The target was a barstar family protein from Quatrionicoccus australiensis, possibly a single domain of the full protein.

Target sequence: MPQHAPKKSLASGLFHFLPVDRPGIEKIARQHGSRLLAVDLGHAGSRELVLHTLGQALAFPDWYGANFDALHDCLADEEWRGKCGSIVLISGLTTLRKTDPDAYTTLLEVLSSAAHIADAKHPLWLLLDAPAPGASPLPVA

Its site was largely helical and rich in acidic residues. Loop residues Asp62, Trp63 and Asp77 flanked a helical stretch bearing Phe68, Asp69, Ala70, His72, Asp73 and Cys74, with Glu79 nearby. Thr106, Glu109, Val110, Ser113 and Ile117 formed an adjoining helical surface.

The starting design was a 66-residue minibinder: SYEEYKEFFEKLKDKSGKEYYKYKKEAFKIVRSLKSKKERIEFMAELRAILDELNKKNPKYARGWR

The predicted pose of the binder on its target:
């Protein structure tokens, strides 16, 4: 019987990562065949700008109305996540936290909800570049 | 088709509880089958209106974030 540990799969979720984690994230995306997307929200200081930027960067479908319900709907759609799931790197949320803290809180709730309902066949990994409520540290490989 | 929409929405209005996410997943299948942007927008708007009504009675099952 061969001696090796089963390869650990990263479960869907909302996490935060450190710069040292980036090579591992890219390796996981290649190994799983997952889509790797990145969006920088560092200049987005309002709910409207954040929602618009996310829709463009993540190529949401044409019925996306740039509101939090639509954001959740798009992330919850397994066809958008793709056949091997999606990894989304989100940076720059400090701006929204400072200038529109209610939108920041709602955004995190939406992201956490969407990641938790993603099925195992179409996983969703939402990775923030800083600690945030509801974002666990990225599990070490 | 319109008959699939009608049946879907009637089911959604009459049933509640734990099936919320199942109906939303079925809604995504329907919206992808619609041929025009106008139809897709109108379908999602009607879906949202129904979910908002359900949320008034049971926020746990039809949560909206706006």

It met the target through its second and third helices and its C-terminal loop. Each trial mutated the best design so far, called the incumbent, and was compared with it. All structures and changes in binding came from computation, and none was measured.

## Trial 1

Lys24Ile with Val31Ala was predicted to bind much more weakly. In the binder's second helix, Lys24 had formed a salt bridge with target Asp73, and Val31 had rested against target Trp63. The pair removed a positive charge and shrank a hydrophobic side chain, but no reliable pose emerged to show which mattered.

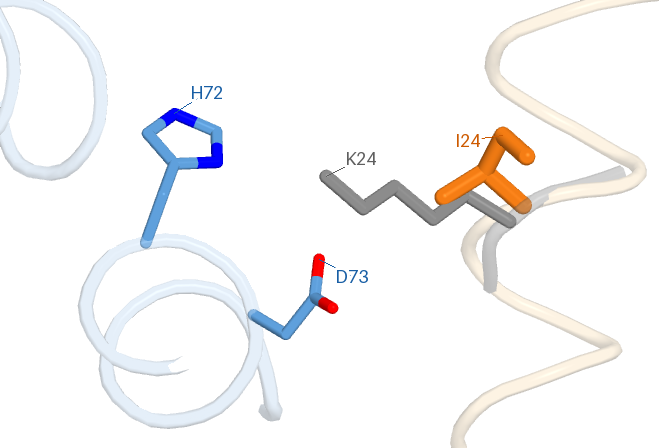
Lys24Ile by target His72 and Asp73, overlaid on the earlier pose, with the old side chain gray, the new one orange and target residues blue. Dashes in these pictures mark polar contacts in a single prediction; the description keeps to bonds found in a majority of the models.

## Trial 2

With Lys24Ile and Trp65Tyr, computed binding went down sharply. Trp65, in the binder's terminal loop, had lain against target Phe68, His72, Thr106, Val110 and Ser113, its backbone hydrogen-bonded to Asp69. Tyrosine's smaller ring may have covered this patch poorly, although the variant could not be placed with confidence and position 24 had also changed.

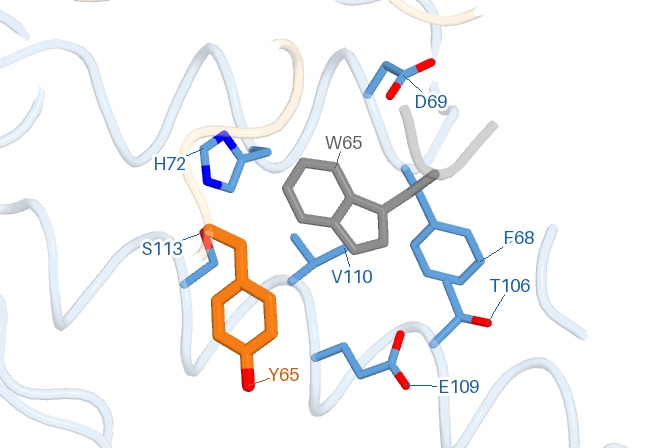
Trp65Tyr, overlaid on the earlier pose, near target Phe68, His72 and Val110.

## Trial 3

Tyr21Glu and Lys24Ile left predicted affinity about the same, and the starting design remained the incumbent. Binder Tyr21 had touched target Ile117, and neither new side chain kept a steady contact, while binder Lys25 gained packing against target Glu78. The salt bridge from Lys24 thus seemed dispensable here, casting suspicion on the partner mutations in the first two trials.

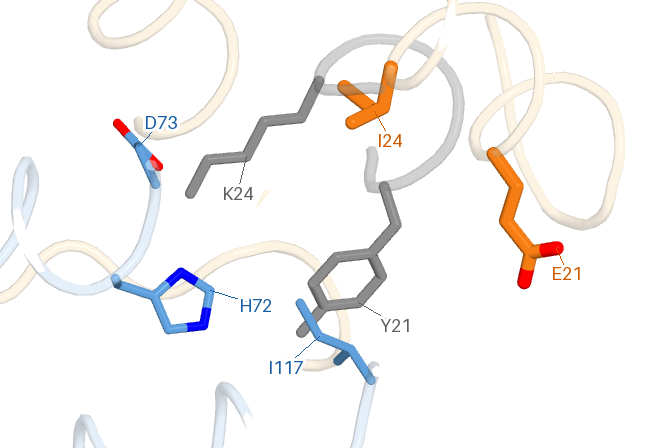
Lys24Ile and Tyr21Glu with target His72, Asp73 and Ile117.

## Trial 4

The combination of Phe28Thr, Arg40Ala, Arg48Asn and Arg63Lys was far inferior by the score. Binder Phe28 had covered target Asp73, Ala76 and Asp77, while the arginines had paired with target Asp62, Asp69 and Glu109, respectively. Losing an aromatic ring and positive charge together plausibly undermined recognition of this acidic surface. No dependable pose remained.

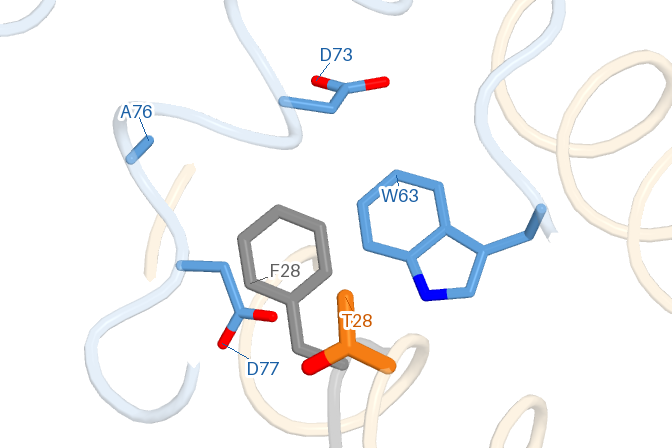
Phe28Thr with target Trp63, Asp73, Ala76 and Asp77.

## Trial 5

Arg32Asn, Arg40Ile, Trp65His and Arg66Trp together were predicted to weaken binding greatly, and the pose became uncertain. Binder Arg32 and Arg40 had formed salt bridges with target Asp77 and Asp62, which neutral replacements could not reproduce. The binder's tail also changed, where Trp65 had supplied broad packing and the Arg66 backbone had hydrogen-bonded to target Arg47 and Asp69. Any of these changes could have contributed.

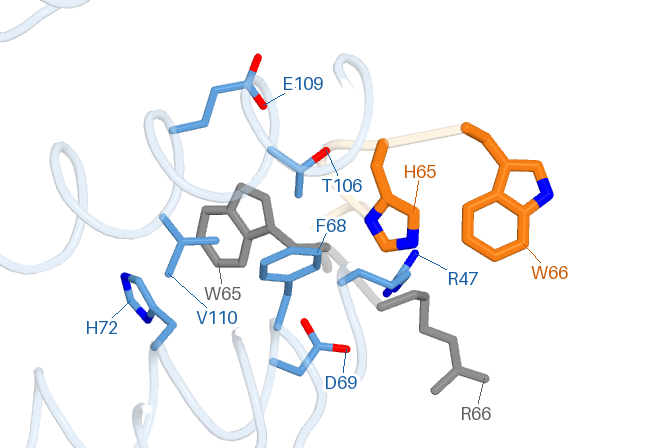
Trp65His and Arg66Trp, overlaid on the earlier pose, near target Arg47, Phe68, Asp69 and His72.

## Trial 6

Predicted affinity was lower for Phe8Tyr, Ile30Lys, Val31Ala and Glu46Lys. Of these binder positions, only Val31 had steadily touched the target, at Trp63. The others, spread over the three helices, might have affected the binder's own fold. Without a trustworthy pose, the contacts could not settle the cause.

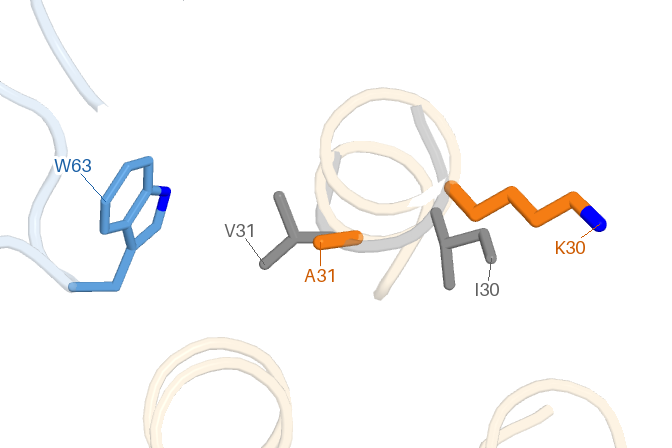
Val31Ala and Ile30Lys with target Trp63.

## Trial 7

After Lys24Met, Arg48Lys, Gly64Arg and Trp65Asn, computed binding fell a long way. Binder Lys24 and Arg48 had paired with target Asp73 and Asp69, and Gly64 had only grazed Asp69. Small, polar asparagine was unlikely to replace the packing of Trp65, though that remained an inference, given the accompanying mutations and the unresolved pose.

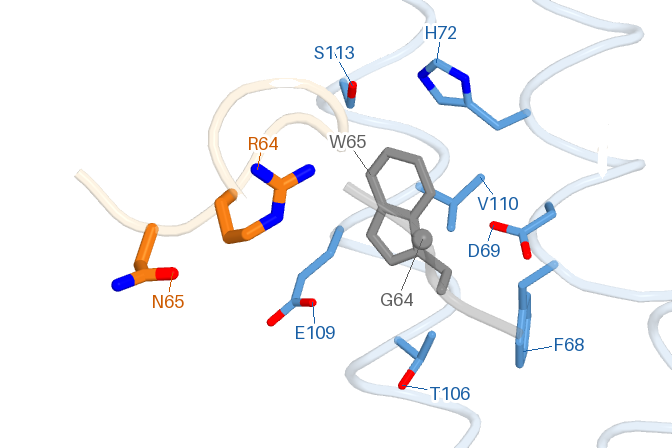
Trp65Asn and Gly64Arg, overlaid on the earlier pose, near target Phe68, Asp69, His72 and Val110.

## Trial 8

Lys25Tyr with Arg48His was predicted to bind more weakly. Binder position 25 exchanged a salt bridge with target Glu78 for a hydrogen bond to the backbone of target Ile117. In the third helix, His48 packed against target Asp69 and Ala70 and hydrogen-bonded to Asp73, but gave up arginine's salt bridge with Asp69. Binder Ile41 also lost touch with target Trp63. The new contacts apparently did not repay these losses.

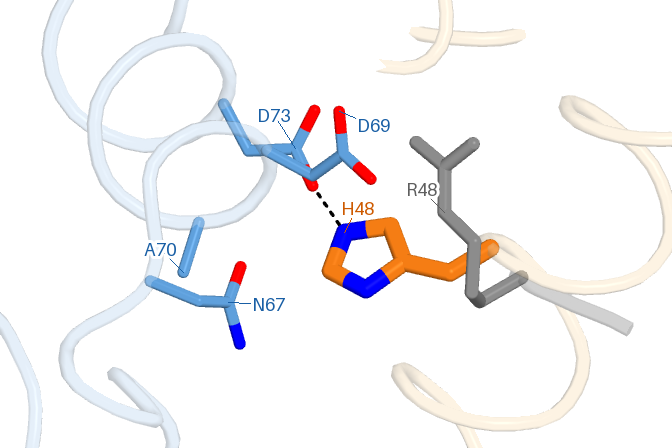
Arg48His with target Asn67, Asp69, Ala70 and Asp73.

## Trial 9

Glu19Asp, Tyr21Glu, Lys24Ile and Arg48Tyr were predicted to bind much more tightly, and this variant became the incumbent. Binder Tyr48 lay across target Asp69, Ala70 and Asp73 and hydrogen-bonded to Asp73. Binder Glu21 touched target Ile117, Ile24 packed against Asp73, and Phe28 gained contact with Cys74. In the binder's tail, Arg63 switched its salt bridge from target Glu109 to Asp73, and Arg66 lost its backbone hydrogen bond to Asp69.

The mutations at 21 and 24 had been neutral together, and position 19 made no steady contact before or after, so Tyr48 was the likeliest contributor, though it was not isolated. Histidine had reached the same target residues, so tyrosine's larger ring and longer reach, or its different companion mutations, may have made the difference.

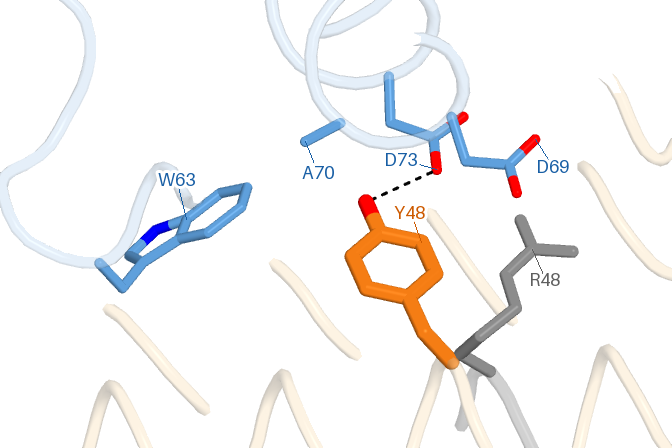
Arg48Tyr with target Trp63, Asp69, Ala70 and Asp73.

## Trial 10

Tyr48Arg and Arg63Tyr lowered predicted affinity steeply, leaving no credible pose. Both binder positions had engaged target Asp73, one by packing and a hydrogen bond, the other by a salt bridge. Swapping the residue types preserved overall charge, which suggested that the placement of ring and charge mattered.

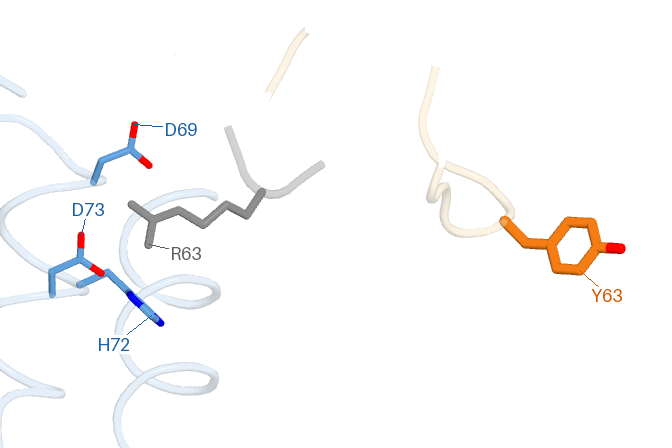
Arg63Tyr, overlaid on the earlier pose, near target Asp69, His72 and Asp73.

## Trial 11

By the score, Phe28Asn with Trp65Lys was greatly inferior. Binder Phe28 had spanned target Trp63, Asp73, Cys74 and Asp77, while Trp65 had covered the patch around target His72 and Val110. The variant had no well-defined pose, and lysine's added charge apparently could not make up for the loss of both aromatic surfaces.

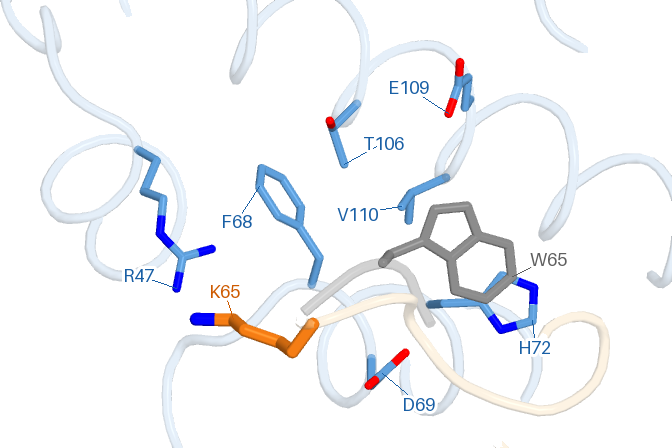
Trp65Lys, overlaid on the earlier pose, near target Phe68, His72, Glu109 and Val110.

## Trial 12

Asn55Met and Gly64Pro were predicted to strengthen binding, and both were carried into the new incumbent. Position 55, in the binder's third helix, made no steady contact in either form. Pro64 only brushed target Glu109, where glycine had brushed Asp69, but its neighbours shifted. Binder Trp65 gained packing on target Glu109 and a hydrogen bond to Asp69 while leaving Phe68, and Arg66 gained a salt bridge with Asp69. Proline restricts backbone motion and may have held the tail in a useful shape, although Met55 could also have contributed.

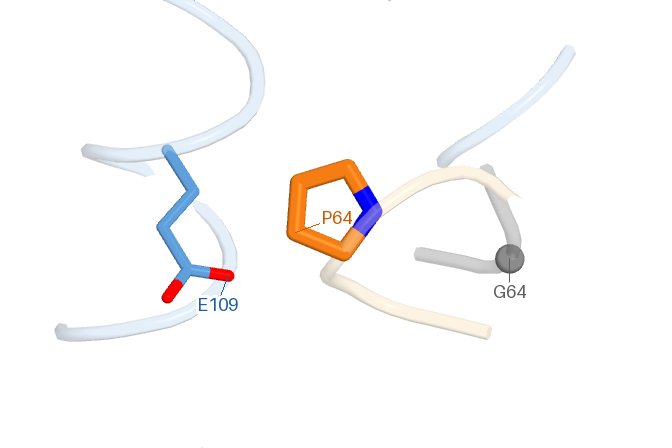
Gly64Pro near target Glu109, with the old binder overlaid on the new pose.

## Trial 13

With Glu21Tyr, Ile24Lys, Tyr48Arg and Pro64Gly, computed binding dropped heavily. These reversions restored binder Tyr21 against target Ile117 and salt bridges from Lys24 to Asp73 and from Arg48 to Asp69 and Asp73. Binder Trp65 returned to target Phe68. However, binder Phe28 lost target Cys74, and Arg63 lost its salt bridges with Asp69 and Asp73. The restored charges may have competed with Arg63 for these aspartates. Asp19 and Met55 were still present, so they were evidently insufficient to sustain the predicted gains.

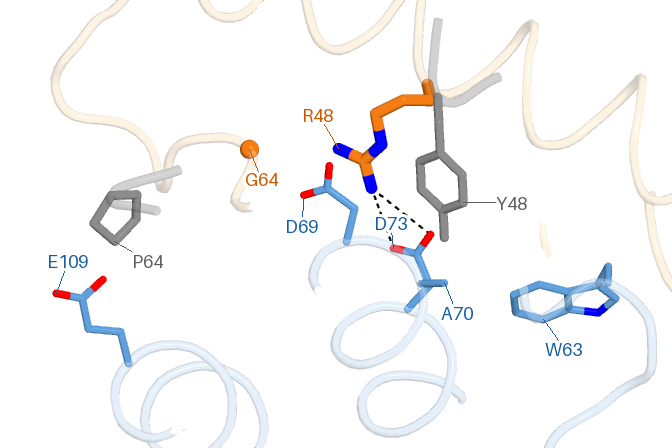
Tyr48Arg and Pro64Gly with target Asp69, Ala70, Asp73 and Glu109.

## Trial 14

Lys37Thr, Tyr48Lys, Arg63His and Trp65Ala were predicted to bind far more weakly. Binder Lys37 had leaned on target Asp62, Tyr48 and Arg63 had both engaged Asp69 and Asp73, and Trp65 had reached the helix bearing Val110. The changes spanned the interface and left the pose undetermined, so no single loss could be blamed.

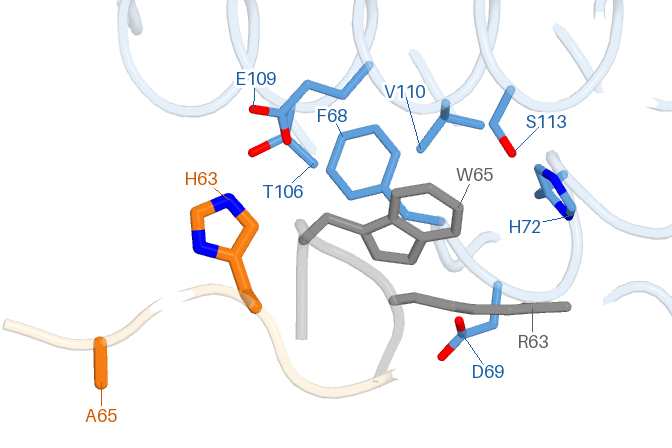
Trp65Ala and Arg63His, overlaid on the earlier pose, near target Asp69, His72 and Val110.

## Trial 15

Ser16Asn with Val31Ala made little difference to computed binding, and neither was kept. Binder loop position 16 stayed without steady contact, and Ala31 still touched target Trp63. Binder Arg32 gained packing on that tryptophan and Arg63 a hydrogen bond to target His72, while Tyr48 lost target Ala70. Alanine therefore seemed tolerable at 31 in this design, and the earlier losses involving it may have depended on context.

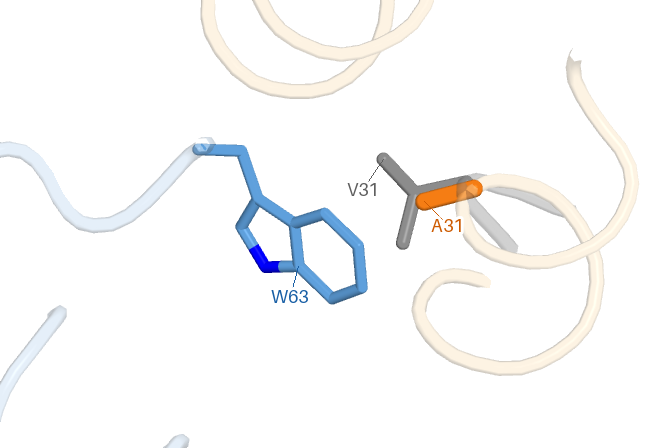
Val31Ala with target Trp63.

## Trial 16

For Lys25Glu and Trp65His, predicted affinity was much lower, and no reliable pose was found. Binder Lys25 had no steady contact in the incumbent, which pointed toward Trp65, whose indole had covered target His72, Thr106, Glu109, Val110 and Ser113. Histidine offered much less surface, though a charge reversal near an acidic target could also have been costly.

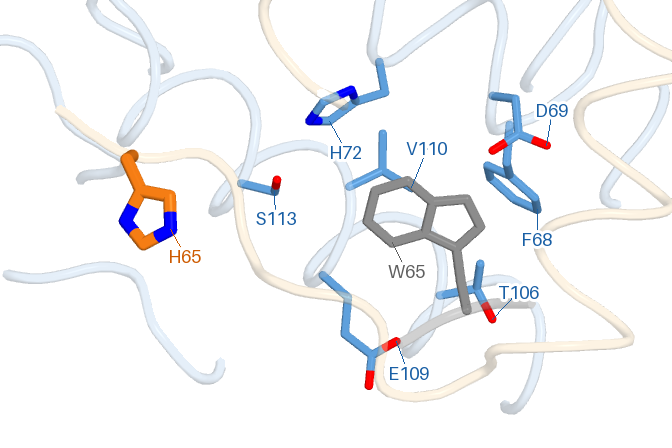
Trp65His, overlaid on the earlier pose, near target His72, Thr106, Val110 and Ser113.

## The final design

The best design came from trial 12 and carried Glu19Asp, Tyr21Glu, Lys24Ile, Arg48Tyr, Asn55Met and Gly64Pro. It was predicted to bind far more tightly than the start, with a confidently modelled interface.

Final sequence: SYEEYKEFFEKLKDKSGKDYEKYIKEAFKIVRSLKSKKERIEFMAELYAILDELMKKNPKYARPWR

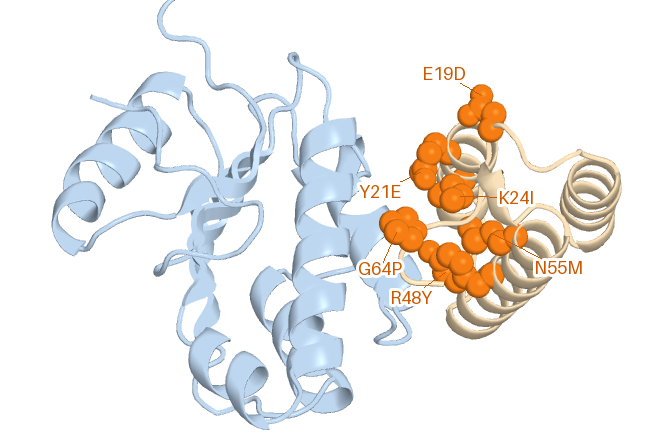
The final complex, with the target pale blue, the binder pale orange and side chains that differ from the start as orange spheres.

## What the predictions favored

The predictions favored aromatic packing supported by well-placed positive charges. On the binder, that meant Trp65 against the target's His72 and Val110 patch, Phe28 between target Trp63 and Asp77, and Tyr48 across target Asp69 and Ala70, hydrogen-bonding to Asp73. Binder Val31, Ile41 and Met44 supplied hydrophobic cover for target Trp63, with alanine tolerated at 31 in the final background. Proline at 64 appeared to suit the tail.

Binder arginines matched the target's acids: Arg32 with Asp77, Arg40 with Asp62, Arg63 with Asp69 and Asp73, and Arg66 with Asp69. Positive charge was not favored everywhere, since the best design had neutral residues at 24 and 48 and even tolerated Glu21 near target Asp73.

The changes to avoid were smaller or more polar replacements for Trp65 and Phe28, removal of the interface arginines at 32, 40 and 63, and a return from tyrosine to a basic residue at 48. Each came with large predicted losses, but always alongside other mutations, so their individual costs remained inferred.